# Tuning a minibinder for hydrogenase maturation protease

The target is hydrogenase maturation protease.

Target sequence: MTDKLKAEKKTMVLGIGNIIMGDEGFGLHVIRRLKEIGMPEDIILEEGGVGELNLLNDLQGIDNLVVVDIMMLPLPPGELKVFEPGNPPTEPGKAIISFHQIGVLELINLWTMMGNEEPEVTFVVTRPETIDWGTELSQALKPTVEKAADMIKQLCADYN

Starting binder sequence: RRYLLDQTLSLYGVRPDGEPQLVAELTFREENGVRVIIVRAPPDVDPDELRRRFRELFRRFNFGNFPVRVIIEN

A model of the two together, with the target as the first chain:
Amino acid sequence: MTDKLKAEKKTMVLGIGNIIMGDEGFGLHVIRRLKEIGMPEDIILEEGGVGELNLLNDLQGIDNLVVVDIMMLPLPPGELKVFEPGNPPTEPGKAIISFHQIGVLELINLWTMMGNEEPEVTFVVTRPETIDWGTELSQALKPTVEKAADMIKQLCADYN
Amino acid sequence: RRYLLDQTLSLYGVRPDGEPQLVAELTFREENGVRVIIVRAPPDVDPDELRRRFRELFRRFNFGNFPVRVIIEN
Repeated sequence: MTDKLKAEKKTMVLGIGNIIMGDEGFGLHVIRRLKEIGMPEDIILEEGGVGELNLLNDLQGIDNLVVVDIMMLPLPPGELKVFEPGNPPTEPGKAIISFHQIGVLELINLWTMMGNEEPEVTFVVTRPETIDWGTELSQALKPTVEKAADMIKQLCADYN
Repeated sequence: RRYLLDQTLSLYGVRPDGEPQLVAELTFREENGVRVIIVRAPPDVDPDELRRRFRELFRRFNFGNFPVRVIIEN
């Protein structure tokens, strides 16, 4: 606690996805829900839509990175999973990874190679039901947005 | 810490019936400051599609000219 008195700990919550492809927009819907709820000033909410992510420029001073996304997991659609990179989901007994997870972690590897301090990373993901043209989430994922927002709010409170 | 280094991980996609499908197994290496992703895919997975997916990933996450190389073994 006292060791960090010189700088306030900062958290970024990054929602990754595509808002016009059904459940692929999940991460973006969660970010938008968090903006509606309102988050403390030290919590940065970022939407990583279909465009190029400028994460390297945005990691300066970030102690915690929460990544919100869908992930193809052998779980029921809409079920929520939270994990850190060192403890990925397994099935059957093998660690599972997604393309977006690779992107985030390799970018952070680059960030640290540039001489910067590594943020603590947490993934908050759900199994999608439908990835199809449209701005609406599937029925399975609609309640999951609220659950993810609540969980992220608690995670952010626990960092301080 | 260097995430993913010397790990072997399963990349899953979705089947038409909605079930997860193993798309590839990935091994992450580092050689002379270059990150190397070794991709082993089942015979029914198109290696050109995998190359396209990795190109899209690198473009989206703005890796630019940073040294990440993908080797598809098939």

All structures and outcomes described here are computed predictions, and none has been tested by experiment.

## The binder's first strand and helix

Trial 1. Is a variant with V to P at position 14 expected to outperform the starting binder?

Prediction: No, it does far worse. V14, in the binder's first strand, rests against target M72, and the proline variant has no reliable bound arrangement. Proline lacks a backbone NH and restricts the chain, so it may distort the strand. The starting binder remains the working design, the base for each trial until a variant beats it.

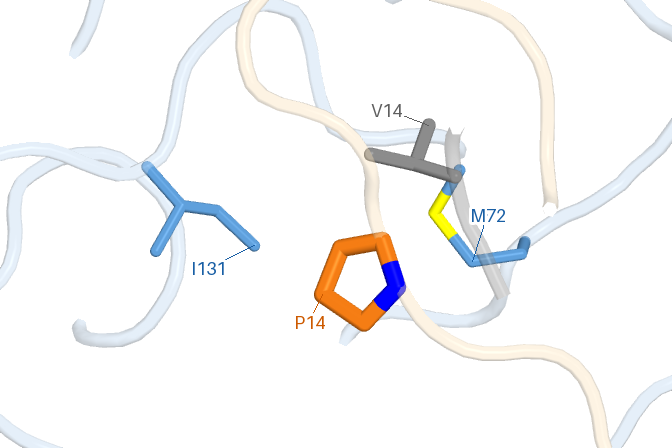
V to P at position 14, with the old side chain in gray, the new one in orange, and target M72 and I131 in blue. The close-ups each come from a single predicted structure, whose polar contacts are dashed; the text goes by what most predictions agree on, which may be fewer bonds.

Trial 2. Does F to W at position 61 push the predicted affinity up or down?

Prediction: Sharply down. From the binder's helix, F61 nestles among target I16, L53, G103 and V104. With tryptophan, the binder cannot be placed with confidence, perhaps because the larger ring does not fit this hydrophobic pocket.

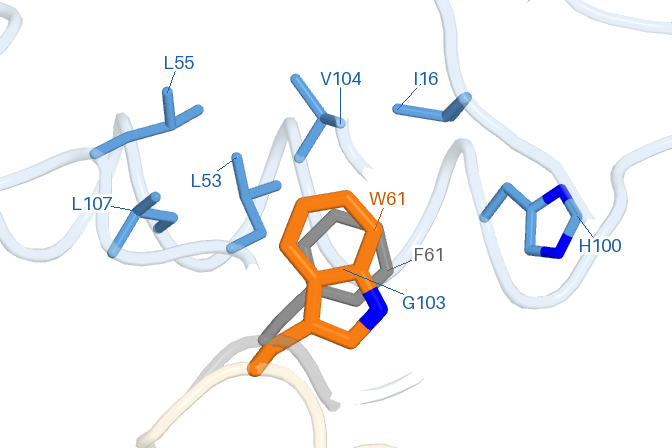
F to W at position 61, with target residues including I16, L53, G103 and V104.

Trial 3. With R to Y at position 53 and F to L at position 63, is the binder expected to keep, gain or lose binding?

Prediction: Likely to lose a great deal. Binder R53, in the helix, lies against target F99, while binder F63, in the following loop, covers target G103, E106 and L107. No dependable complex emerges, and this trial cannot say which mutation is responsible.

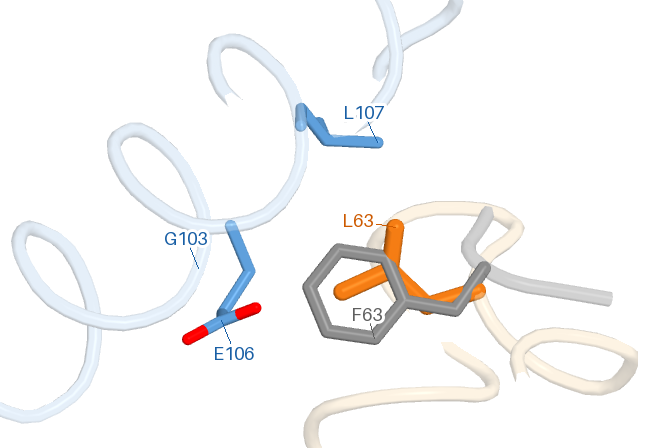
F to L at position 63, with target G103, E106 and L107.

## The second strand and the loops

Trial 4. Is E in place of L at position 22 a help, a hindrance or neither for modelled binding?

Prediction: A help. L22, in the binder's second strand, has no lasting contact with the target, whereas glutamate forms a salt bridge with target K94. Binder S10, Y12 and P20 also gain contacts with target K94, P74 and L73, respectively. Pairing opposite charges plausibly steadies this edge of the interface. E22 joins the working design.

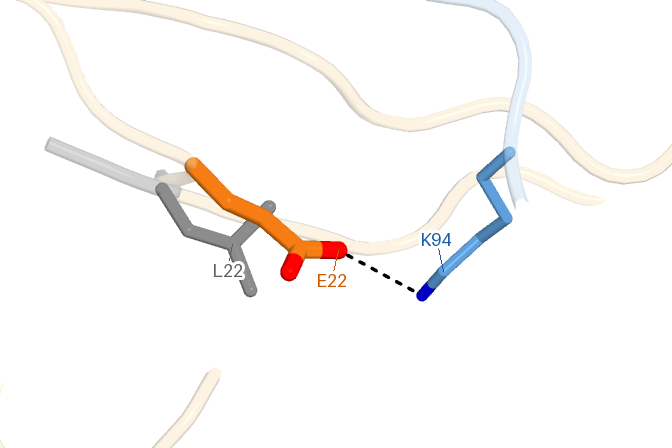
L to E at position 22, with target K94.

Trial 5. If you tried L to M at position 4 and F to Y at position 66, what would you anticipate for binding?

Prediction: A decline. Both are loop positions. Methionine keeps leucine's contact with target L105 but loses I97. Tyrosine still touches target L110 and M113 and adds hydrogen bonds to E106 and N109, yet binder Y3 and R60 lose backbone hydrogen bonds to the target. New bonds in one place do not guarantee a better interface overall.

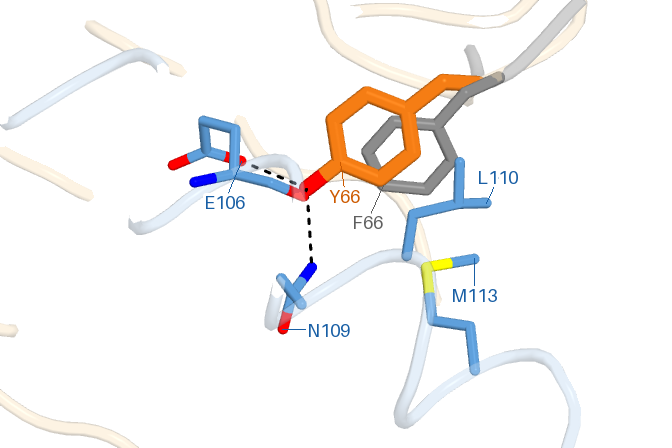
F to Y at position 66, with target E106, N109, L110 and M113.

## Around target F99

Trial 6. How do L to M at position 11 and F to L at position 61 alter recognition of the target?

Prediction: Recognition worsens greatly. Binder L11, in the first strand, spans target I97, S98 and F99, but methionine retains only F99. Leucine at binder position 61 keeps target G103 and picks up G51 while giving up the rest of the pocket. Both sites lose packing, so either could contribute.

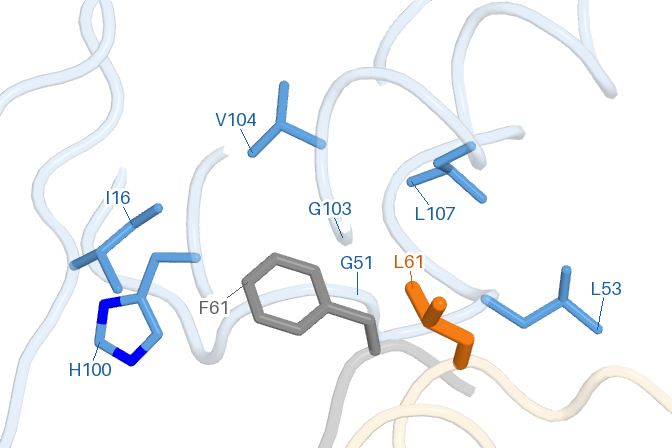
F to L at position 61, with target residues including I16, G51, L53 and G103.

Trial 7. Is a variant with G to I at position 18 and F to Y at position 54 predicted to beat the working design?

Prediction: No, it falls far short. The backbone of binder G18, in the second strand, hydrogen-bonds to target R127, and binder F54, in the helix, meets target F99. The variant finds no convincing placement. Isoleucine may strain a backbone shape that suits glycine, or the added hydroxyl may sit poorly in a nonpolar contact.

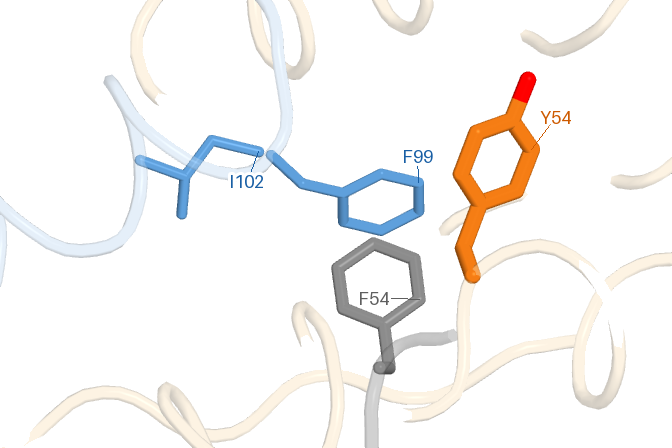
F to Y at position 54, with the variant overlaid on the earlier design's pose beside target F99 and I102.

Trial 8. Which way does computed affinity move with S to V at position 10 and F to M at position 54?

Prediction: Far down. Binder S10 touches target K94 and pairs, backbone to backbone, with target A95 and I97. Binder F54 offers its ring to target F99. How the variant would sit is uncertain. Valine generally suits strands and methionine is hydrophobic, but such general preferences are not enough for this pair.

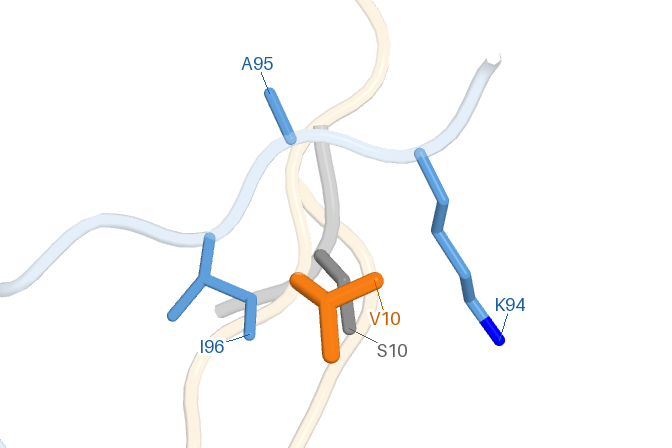
S to V at position 10, with target K94, A95 and I96.

## The N-terminal loop and the helix

Trial 9. Would you expect Y to L at position 3 and R to Q at position 53 to preserve, strengthen or weaken binding?

Prediction: Likely to weaken it. Binder Y3 lies against target P85, L105, I108 and V121 and makes a backbone hydrogen bond with N109. Leucine holds on to P85 alone. Glutamine still touches target F99, as arginine does, so the clearer loss is at position 3, although the effects are not separated.

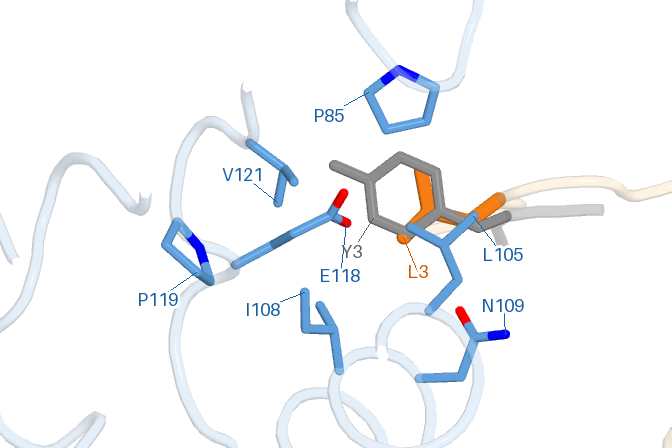
Y to L at position 3, with target residues including P85, L105, I108 and N109.

Trial 10. What is your verdict on Y to F at position 3 with F to Y at position 61: help, hindrance or neither?

Prediction: A major hindrance. The binder shifts on the target. Its F3 makes no persistent contact, and its Y61 leaves the pocket around target L53 for target P85 and L105, which binder Y3 previously covered. Removing one hydroxyl and adding another is enough to rearrange the modelled interface.

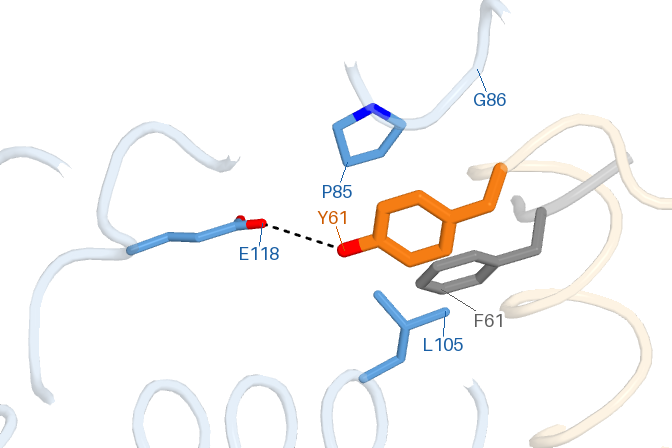
F to Y at position 61, with the old binder overlaid on the new pose near target P85, G86, L105 and E118.

## The paired strands and the helix face

Trial 11. What would you anticipate for binding from Y to W at position 12 and R to L at position 60?

Prediction: An improvement. In the first strand, tryptophan preserves tyrosine's contacts with target M72, P74 and I96 and its backbone pairing with I97, and also reaches L73 and E91. In the helix, leucine gives up arginine's salt bridge to target E24 and hydrogen bonds to G17 and H100. It keeps the backbone bond to target L53 and now packs against that residue too. Broader packing may outweigh the lost polar contacts, though neither mutation can be credited alone. W12 and L60 join E22 in the working design.

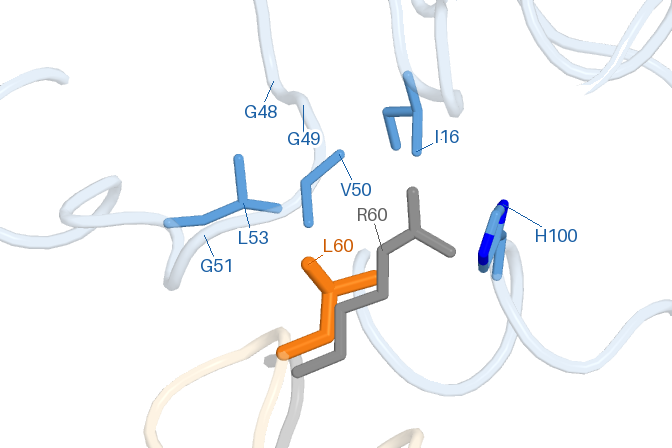
R to L at position 60, with target residues including I16, L53 and H100.

Trial 12. How does R to Y at position 53, on its own, affect recognition?

Prediction: Recognition becomes much worse. Tyrosine touches target F99 as arginine does, and binder L4 loses its contact with target E106. These small differences do not explain so large a drop.

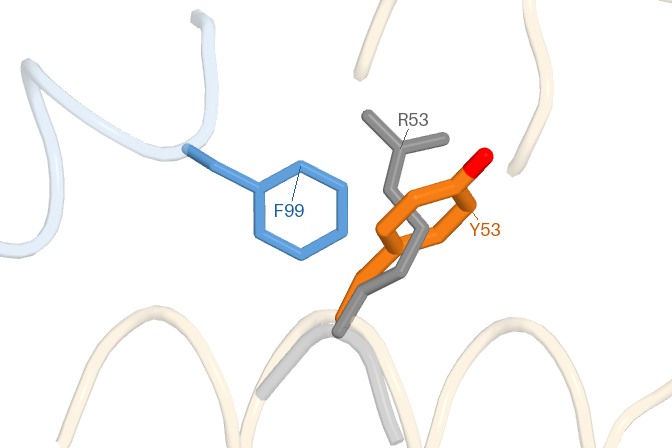
R to Y at position 53, with target F99.

## Along the target's strand and helix, from I97 to L110

Trial 13. Should a variant with Y to F at position 3 and L to G at position 11 be expected to surpass the working design?

Prediction: No, it ranks far below. The working design uses Y3 to cover target P85, L105 and I108, and L11 to cover target I97 through F99. The variant has no trustworthy fit. Glycine removes a side chain and may loosen the strand, while the missing tyrosine hydroxyl could also matter.

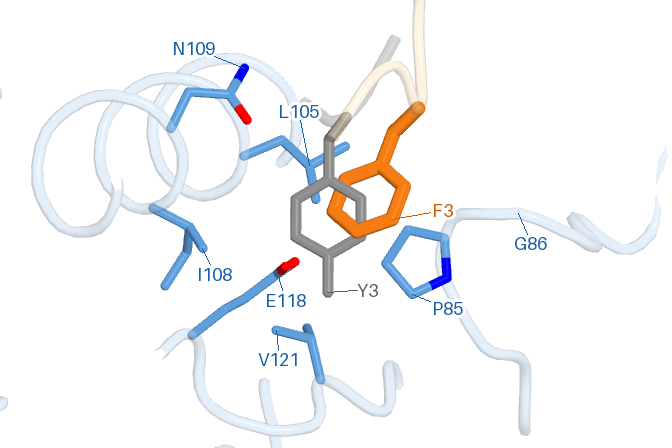
Y to F at position 3, with target residues including P85, L105, I108 and N109.

Trial 14. Does Y to I at position 3 raise or lower the predicted affinity?

Prediction: It lowers it steeply. This mutation alone leaves the binder without a well-defined position on the target. A short, branched side chain probably cannot replace tyrosine's ring and hydroxyl beside target P85, L105 and I108.

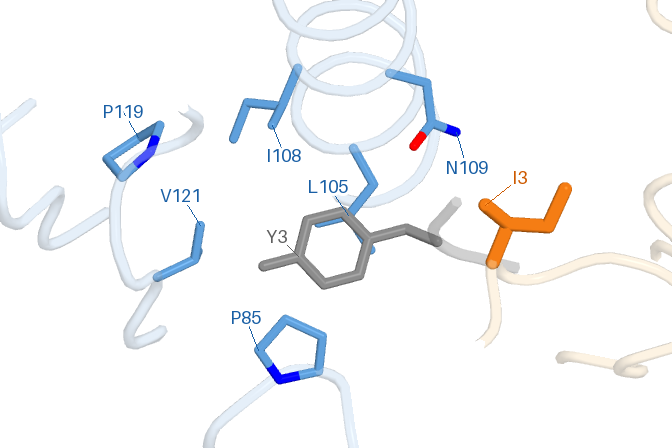
Y to I at position 3, with the variant overlaid on the earlier design's pose near target P85, L105, I108 and N109.

Trial 15. With G to L at position 18 and V to F at position 68, is binding expected to hold, grow or fall?

Prediction: Likely to fall a long way. In the working design, neither G18 in the second strand nor V68 in the fourth touches the target consistently, yet the variant yields no reliable complex. The contacts offer no explanation, though the added bulk might disturb the binder's own fold.

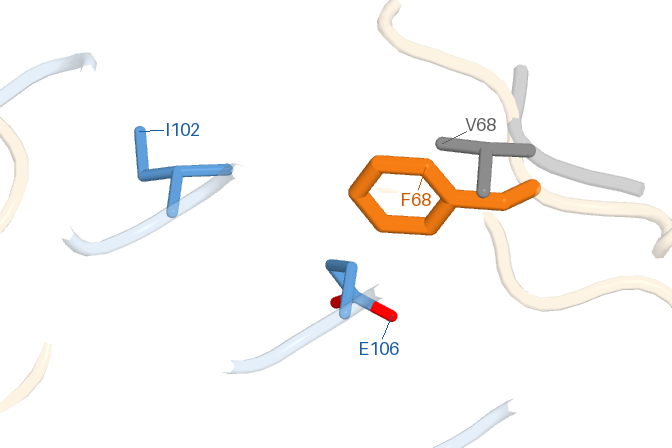
V to F at position 68, with the variant overlaid on the earlier design's pose beside target I102 and E106.

Trial 16. Does L to V at position 11 help modelled binding, hinder it or do neither?

Prediction: It hinders it severely. Valine keeps target F99 but loses I97 and S98. Its binder neighbours suffer too, as S10 lets go of target K94, and W12 of target P74 and E91. Leucine's particular shape seems to seat this whole stretch of strand.

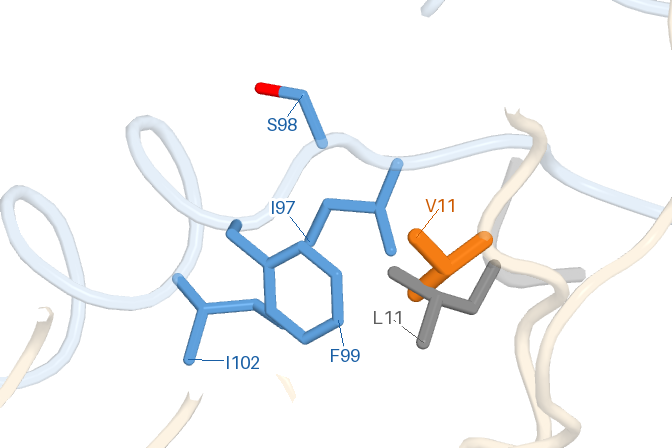
L to V at position 11, with target I97, S98, F99 and I102.

Trial 17. If you tried F to L at position 66, what would you expect for binding?

Prediction: Essentially no change. Leucine in this loop keeps the contact with target L110 and drops E106. Elsewhere, binder L4 also loses target E106, while binder V14 and G18 gain contacts with target I131 and R127. The aromatic ring appears dispensable, but with no advantage to the swap, the working design keeps F66.

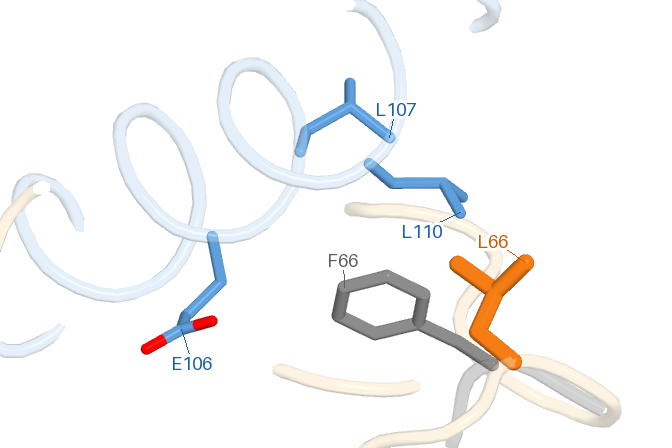
F to L at position 66, with target E106, L107 and L110.

## The whole interface

The best design comes from trial 11 and carries L to E at position 22, Y to W at position 12 and R to L at position 60. It is predicted to bind far better than the starting binder, with a confidently modelled interface.

Final binder sequence: RRYLLDQTLSLWGVRPDGEPQEVAELTFREENGVRVIIVRAPPDVDPDELRRRFRELFRLFNFGNFPVRVIIEN

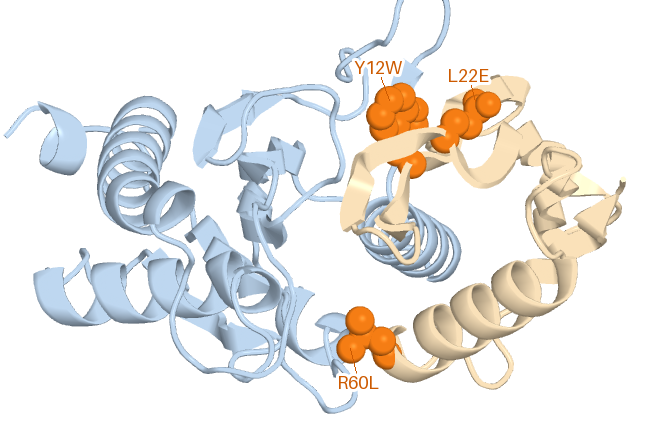
The final complex, with the target in pale blue, the binder in pale orange and the side chains that differ from the start as orange spheres.

The predictions favor a binder whose first strand pairs with target A95 and I97 and whose helix presents a largely hydrophobic face to target L53, F99, I102 and G103. On the binder, they favor keeping tyrosine at position 3, leucine at 11, arginine at 53 and phenylalanine at 61, since every variant that replaces one of these ranks lower. They also favor an acidic side chain at 22, facing target K94, and the combination of a broad aromatic at 12 with leucine at 60. Binder position 66 accepts either phenylalanine or leucine against target L110.

They argue against proline at binder position 14, a larger ring at 61, tyrosine at 53, and shorter, branched side chains at 3 and 11. Bulk at 18 and replacements for F54 also look risky, though these appear only alongside other mutations. At the central contacts, the predictions favor a close match in shape over hydrophobicity alone.